# Side-chain changes in a minibinder against a bacterial glyoxalase

The starting design is a 74-residue minibinder that lays a four-stranded sheet across a mostly helical patch of its target, a bacterial glyoxalase.

Target sequence: MLDHIGINVSNFKQSKNFYAVALAPLGYELRQEYDATETVFKYAAGFGTDGKADFWIIDGQVNTPRIHVAFTAESCEKVNAFYAAAIAMGGTDNGAPSLRPHHYYPNYYGALVLDPDGHNIEVVCYALS

Starting binder sequence: LNIRIFYNEDREHYLAVFKKDGDTVIIILDKDLNLRAFYSDDDNSTPYYFYEDGEEIEIDEELLEEVREAIRSQ

Predicted structure:
């Protein structure tokens, strides 16, 4: 089980606002934030569904190649909400919400959006028919 | 309500994010404050998002107006 993951972003304030909105349907909230006096990259923000952050953005040189992260959603409606919020907040469409019957796992319902730096963010629900 | 308001200049959308009775609510408005999308945890059978074909959005009109006033008062 992963404890946490971090990605590098080029515009910390923009990306913090993007993830605060896009991940809200999944129950994510900003849990921790650091400035330059506490980290090598000046700023970092940690998001999580409880008191512990498991998804971090770090101000710095954007990862090359860009990072792909997939989050689990509890319902198809949460996948739809992620997509709508992420697009409205400046994300780039990379796969509108849909059931994908030929996906590696059955009942996959998912959406993909590129974040402000081009990181590929996916949210998935394994819907039961 | 502690309404967090976000605006994206390139998309020209407002997003209001808040908790209501423990449920996450997201309301997306365009630059003229017209409703574009509504999400709430409290009833998964009614959350809505739009596509250009436009399905009806069922929302408490008093809640929507409260969000509009929060945006106007910034």

The middle of the patch is nonpolar and rich in alanine. Binder residues Phe6, Leu15, Thr24, Ile26, Ile28 and Tyr39 cover it, meeting target residues that include Val21, Ala24, Pro25, Ala88 and Met89. Around the rim, binder Asn8 and Arg11 hydrogen-bond to the target backbone, while binder Lys19 and Asp41 form salt bridges with target Glu29 and Lys78, respectively.

All structures and outcomes here are computed predictions, untested by experiment. Each design makes one change to the template, meaning the best design so far, which is initially the starting sequence.

## 1. Y49F

With Y49F, predicted binding deteriorates relative to the template. Binder Tyr49 lies in a loop and has no persistent contact with the target. Phenylalanine, which lacks the hydroxyl, settles against target Ala84, and binder Val17 and Arg11 gain some packing. However, binder Asn8 leaves target Met89 to bond with the backbone of Ala88, and Arg11 loses its bond to target Gly90. The disturbed rim may cost more than the new packing returns.

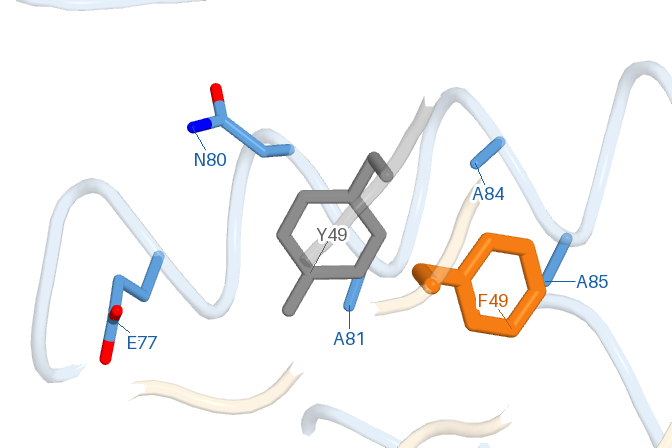
Y49F near target Glu77, Ala81 and Ala84, with the old side chain in gray, the new one in orange and target residues in blue. Dashes in these pictures mark polar contacts in a single prediction; a bond that most other predictions lack is treated as absent in the text.

## 2. R11S

Judged against the template, R11S confers essentially no change in predicted binding. From its loop, binder Arg11 bonds to the backbone of target Ile87, Gly90 and Gly91. The much shorter serine instead bonds to the backbone of target Ala88 and rests against that residue, while binder Val17 picks up target Val21. A compact polar residue can apparently stand in for arginine, perhaps because it has less flexibility to lose. The template keeps Arg11.

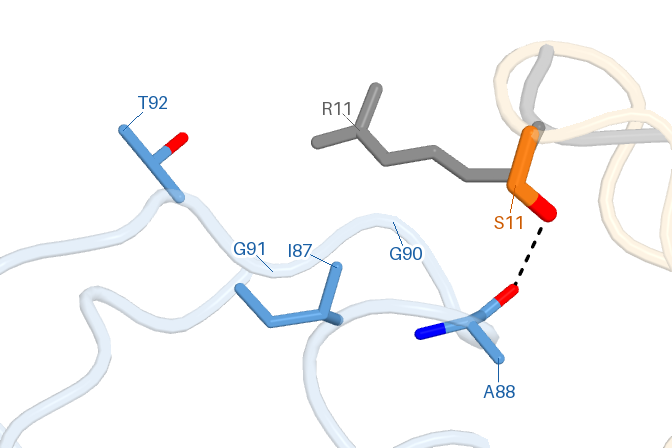
R11S beside target Ile87, Ala88, Gly90 and Gly91.

## 3. I26Q

I26Q versus the template: much weaker predicted binding. Binder Ile26, on the third strand, sits against the ring of target Pro25. With glutamine, the binder cannot be placed reliably on the target, so its new contacts are unknown. A likely cause is that the amide must shed water to enter a nonpolar site that offers little hydrogen bonding in return.

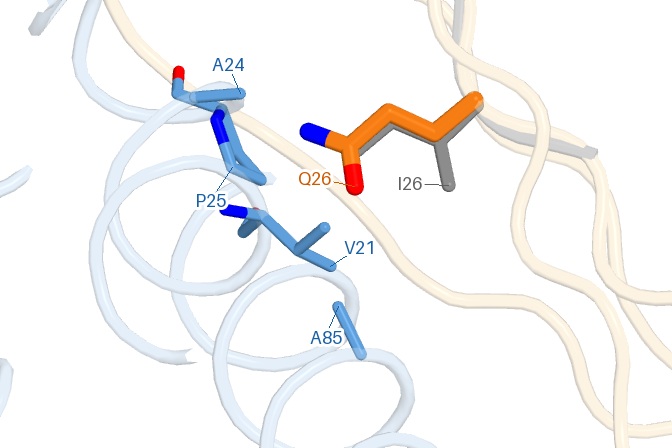
I26Q overlaid on the template's pose, with target Val21, Ala24, Pro25 and Ala85.

## 4. P47N

With P47N, modelled binding deteriorates sharply relative to the template. Binder Pro47 is a loop residue that only grazes target Glu77, yet the asparagine design has no dependable binding arrangement. So small a contact hardly explains the loss. Proline restricts the backbone, and its contribution may be to hold the loop in shape.

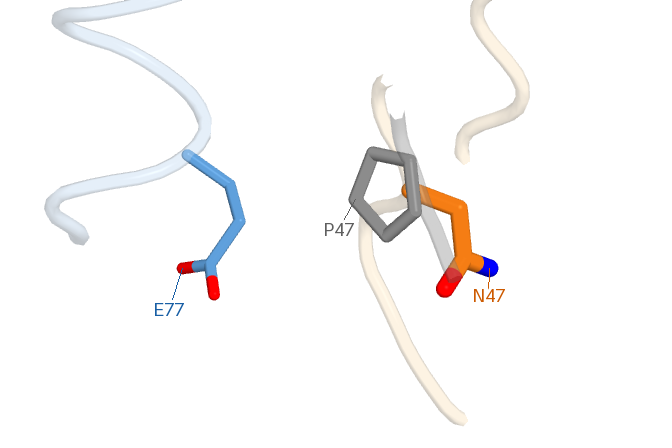
P47N overlaid on the template's pose, near target Glu77.

## 5. N8D

Judged against the template, N8D confers greatly diminished predicted binding. Binder Asn8, on the first strand, touches target Met89 and hydrogen-bonds to its backbone. Aspartate leaves the binder's position uncertain. It has nearly the same shape as asparagine, but its charged side chain cannot donate a hydrogen bond, which probably makes it a poor neighbor for the backbone carbonyls at the end of this target helix.

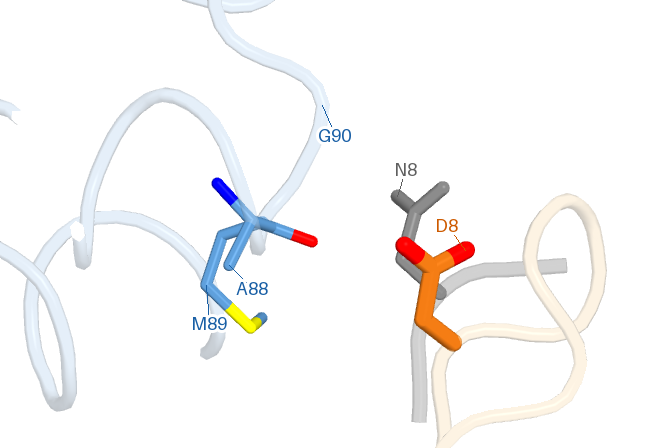
N8D beside target Ala88, Met89 and Gly90.

## 6. L15W

L15W versus the template: far weaker computed binding. Binder Leu15 projects from the second strand into the center of the patch, among target Val21, Ala85, Ala88 and Met89. No trustworthy complex emerges with tryptophan. Although also hydrophobic, its double ring is probably too bulky to let the sheet lie close to the helices.

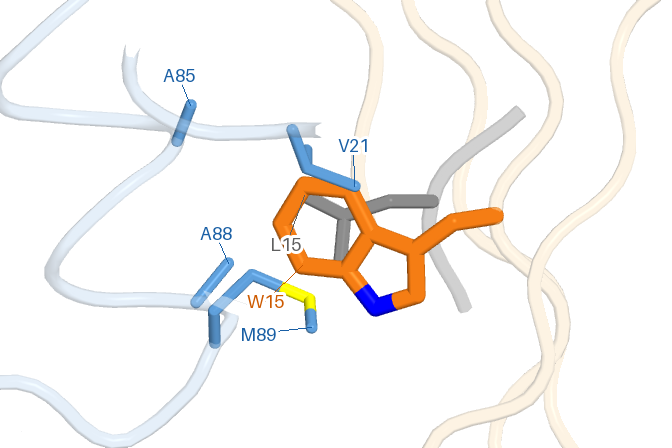
L15W among target Val21, Ala85, Ala88 and Met89.

## 7. D41Y

With D41Y, predicted binding falls steeply relative to the template. Binder Asp41 reaches from a loop to pair with target Lys78, whereas the tyrosine design has no well-defined placement. A neutral ring cannot form that salt bridge. The lost charge is a plausible cause, though the added bulk could also contribute.

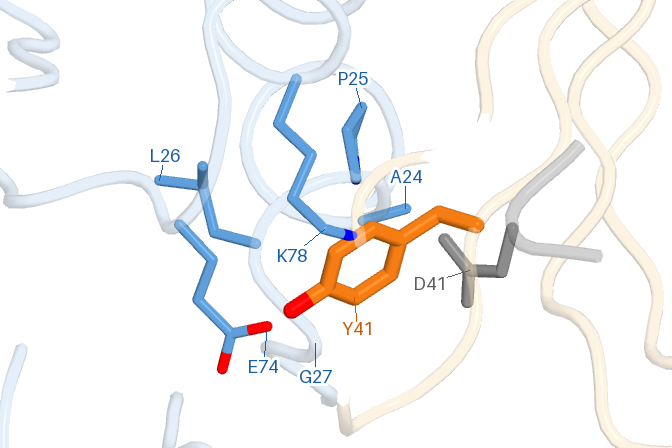
D41Y overlaid on the template's pose, with target residues including Pro25, Glu74 and Lys78.

## 8. Y49T

Judged against the template, Y49T confers diminished modelled binding. Neither tyrosine nor threonine at this binder loop position holds a lasting contact with the target. Elsewhere, binder Leu15 loses target Val21 and Ala85, and binder Arg11 loses its bond to target Gly90, although binder Val17 gains Val21. Since phenylalanine also falls short, the ring and hydroxyl together may support the binder's seating indirectly.

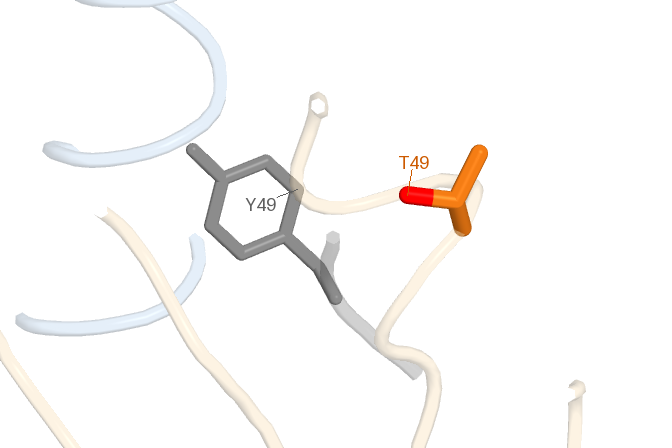
Y49T, with the template binder overlaid on the new pose and no target residue near enough to draw.

## 9. Y7F

Y7F versus the template: weaker predicted binding. Binder position 7 is on the first strand, and neither ring engages the target consistently. Even so, binder Arg11 loses its bond to target Gly90, and binder His13 and Leu15 part from target Ala88 and Ala85, respectively, while binder Val17 gains target Val21. The hydroxyl may matter within the binder itself, but the contacts do not establish a cause.

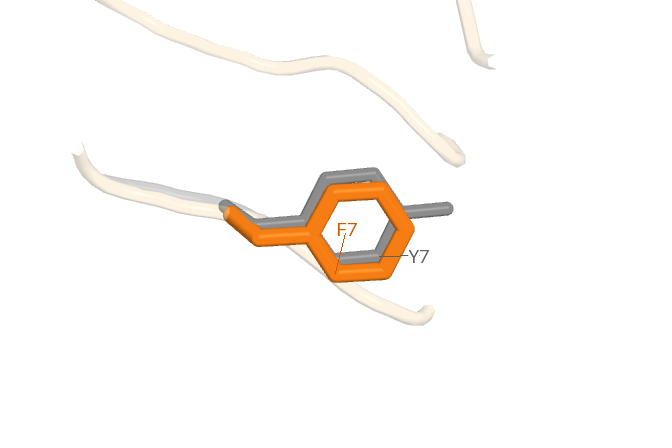
Y7F, with no target residue close enough to show.

## 10. N8T

With N8T, computed binding deteriorates relative to the template. Binder Asn8 bonds to the backbone of target Met89, but the threonine complex is too uncertain to show any replacement contact. Threonine is neutral and can donate a hydrogen bond, which may be why it costs less than aspartate. It is also shorter than asparagine and branches near the backbone, so the site seems to need reach as well as a donor.

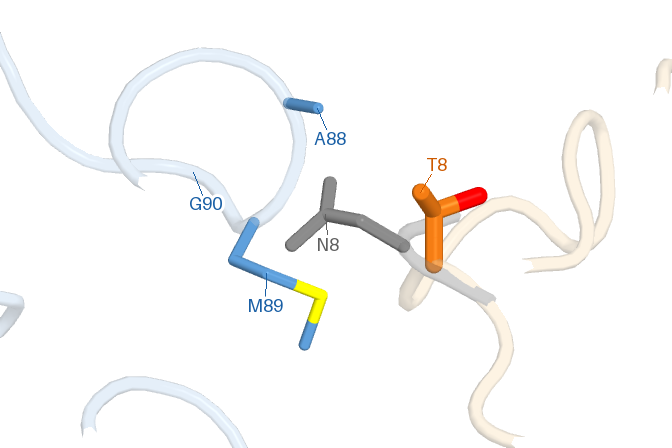
N8T beside target Ala88, Met89 and Gly90.

## 11. K19R

Judged against the template, K19R confers reduced predicted binding. Binder Lys19, on the second strand, forms a salt bridge with target Glu29. Arginine keeps the positive charge, yet the binder no longer docks convincingly. Charge alone therefore seems insufficient, and the longer side chain with its broad, flat tip may fit this pairing less well.

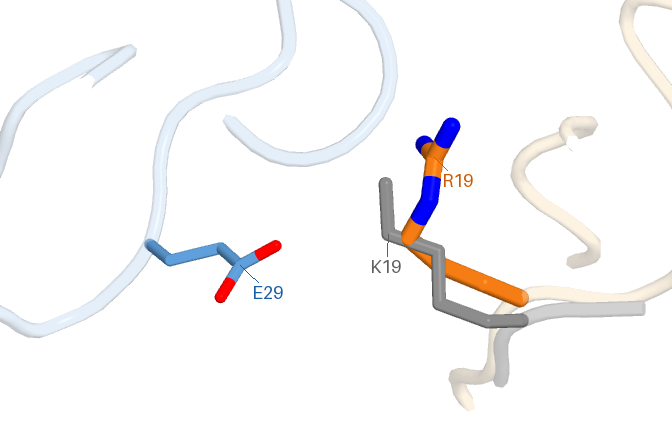
K19R near target Glu29.

## 12. Y39S

Y39S versus the template: much weaker modelled binding. On the fourth strand, binder Tyr39 lies against target Pro25 and Ala81 and hydrogen-bonds to target Lys78. The serine design gives no reliable picture of the interface. Serine retains a hydroxyl, but without the ring it probably can neither cover the nonpolar surface nor reach the lysine.

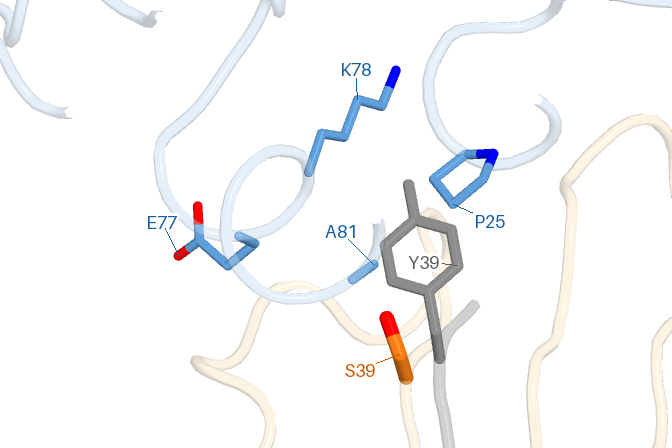
Y39S with target Pro25, Glu77, Lys78 and Ala81.

## 13. P47Y

With P47Y, predicted binding declines relative to the template. Binder Pro47 brushes target Glu77, and tyrosine finds no stable partner despite its size. Binder His13 and Ile28 lose target Ala88 and Ala84, respectively, and binder Arg11 loses its bond to target Gly90, although binder Val17 gains target Val21. As with asparagine, the result suggests that proline's effect on loop shape helps seat the binder.

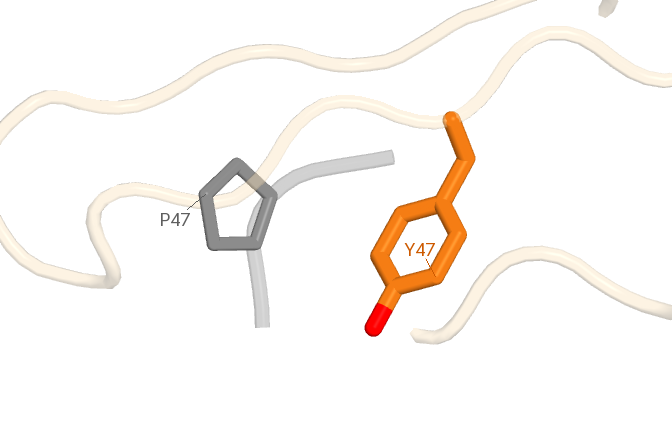
P47Y, with the template binder overlaid on the new pose and no target residue within drawing range.

## 14. H13A

Judged against the template, H13A confers improved predicted binding. Binder His13, on the second strand, rests against target Ala88. Alanine only skims that residue, and the other contacts stay the same, so no added interaction explains the gain. Removing a fairly large polar ring may ease crowding or lower the cost of excluding water. H13A is carried forward in the template.

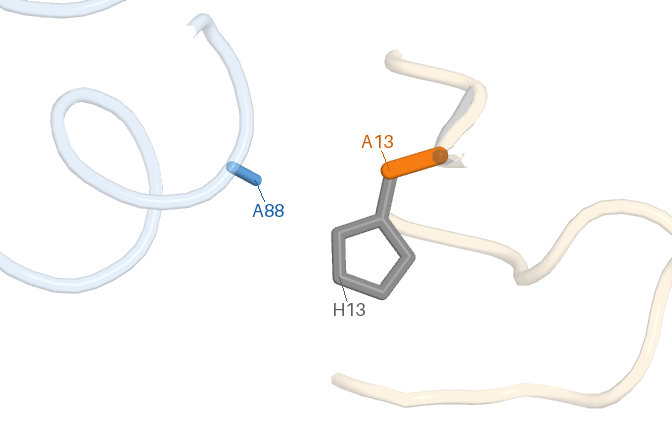
H13A beside target Ala88.

## 15. V17L

V17L versus the H13A template: stronger computed binding. Binder Val17, also on the second strand, makes only glancing contact with target Val21 and Ala24. Leucine extends farther and packs against Val21, plausibly filling a nonpolar gap. Nearby contacts adjust: binder Arg11 gains packing with target Ile87, binder Leu15 trades target Ala88 for Met89, and binder Asn8 loses its packing with Met89. V17L joins H13A in the template.

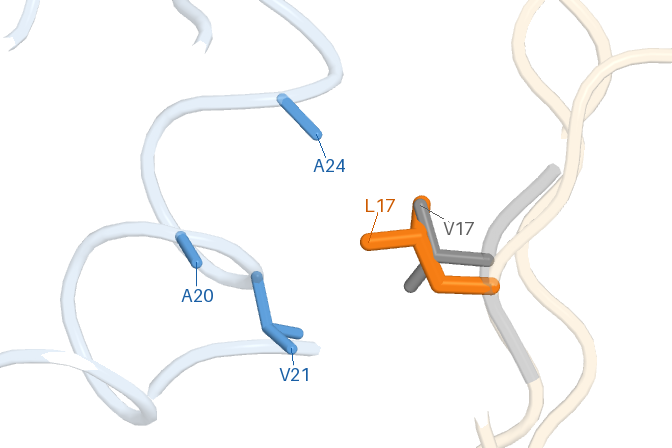
V17L with target Ala20, Val21 and Ala24.

## 16. K19V

With K19V, predicted binding deteriorates severely relative to the H13A/V17L template. Valine has neither the charge nor the length that lets binder Lys19 pair with target Glu29, and the binder's placement becomes unreliable. Together with the milder loss for arginine, this suggests that positive charge matters here and that lysine presents it in a more suitable shape.

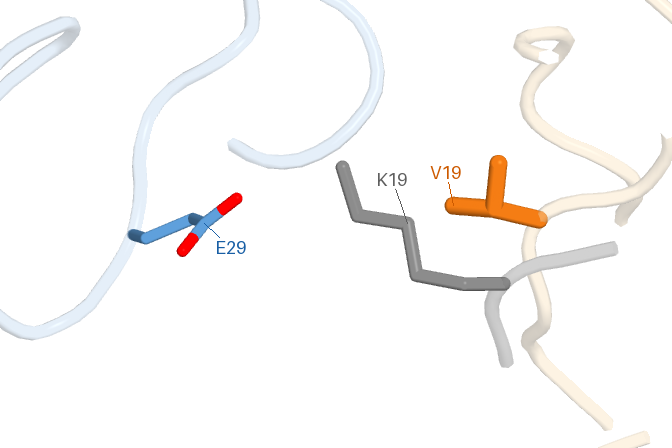
K19V near target Glu29.

## 17. L15V

Judged against the H13A/V17L template, L15V confers improved modelled binding. In that template, binder Leu15 contacts target Val21, Ala85 and Met89. Valine keeps Val21 and Met89 and exchanges Ala85 for Ala88. Its smaller size and preference for strands may help the sheet sit snugly, consistent with the large loss for tryptophan. The change is tried only alongside binder Ala13 and Leu17, so its benefit may depend on them. L15V is kept.

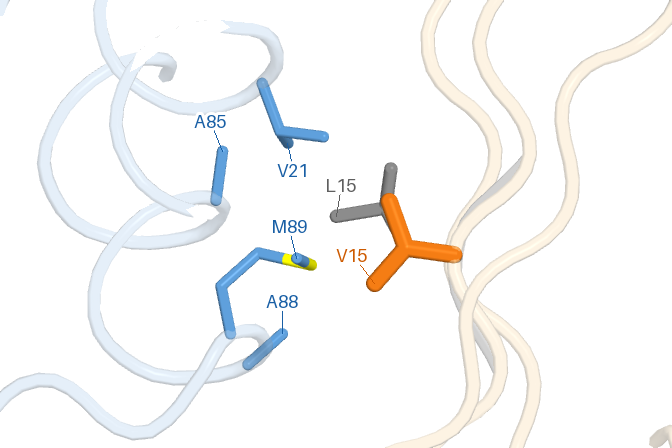
L15V among target Val21, Ala85, Ala88 and Met89.

## The final design

The best design overall is H13A/L15V/V17L, with all three changes on the second strand. Its predicted binding is far better than that of the starting design, and its interface is modelled with confidence. In this complex, binder loop residues Pro47 and Tyr49 also lie against target Glu77, and binder Phe50 meets target Ala81 and Ala84.

Final binder sequence: LNIRIFYNEDREAYVALFKKDGDTVIIILDKDLNLRAFYSDDDNSTPYYFYEDGEEIEIDEELLEEVREAIRSQ

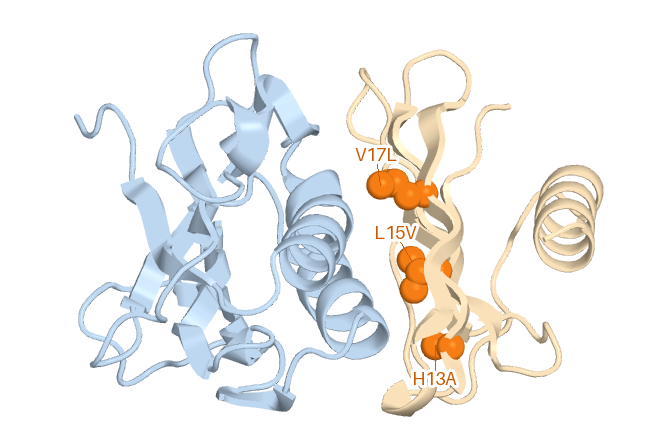
The whole final complex, with the target in pale blue, the binder in pale orange and side chains that differ from the start as orange spheres.

## What this target wants from a binder

The predictions favor a close-fitting nonpolar face over target Val21, Pro25, Ala88 and Met89. On the binder, that means a small alanine at 13, a compact valine at 15 and a longer leucine at 17, together with hydrophobic Ile26 and the aromatic ring of Tyr39. Binder Phe6, Thr24 and Ile28 complete this face, though no design tests them.

At the rim, the predictions favor specific polar partners: binder Asn8 for the backbone of target Met89, binder Lys19 for target Glu29 and, judging from the starting design, binder Asp41 for target Lys78. Binder position 11 is more tolerant, accepting serine about as well as arginine.

The changes to avoid, according to these predictions, are a bulky ring at binder position 15, a polar group at 26, a short side chain at 39, an acid at 8 and removal of the charge at 19 or 41. Binder Tyr7, Pro47 and Tyr49 are also best retained, since every replacement tried lowers predicted binding even though they begin with little or no contact with the target.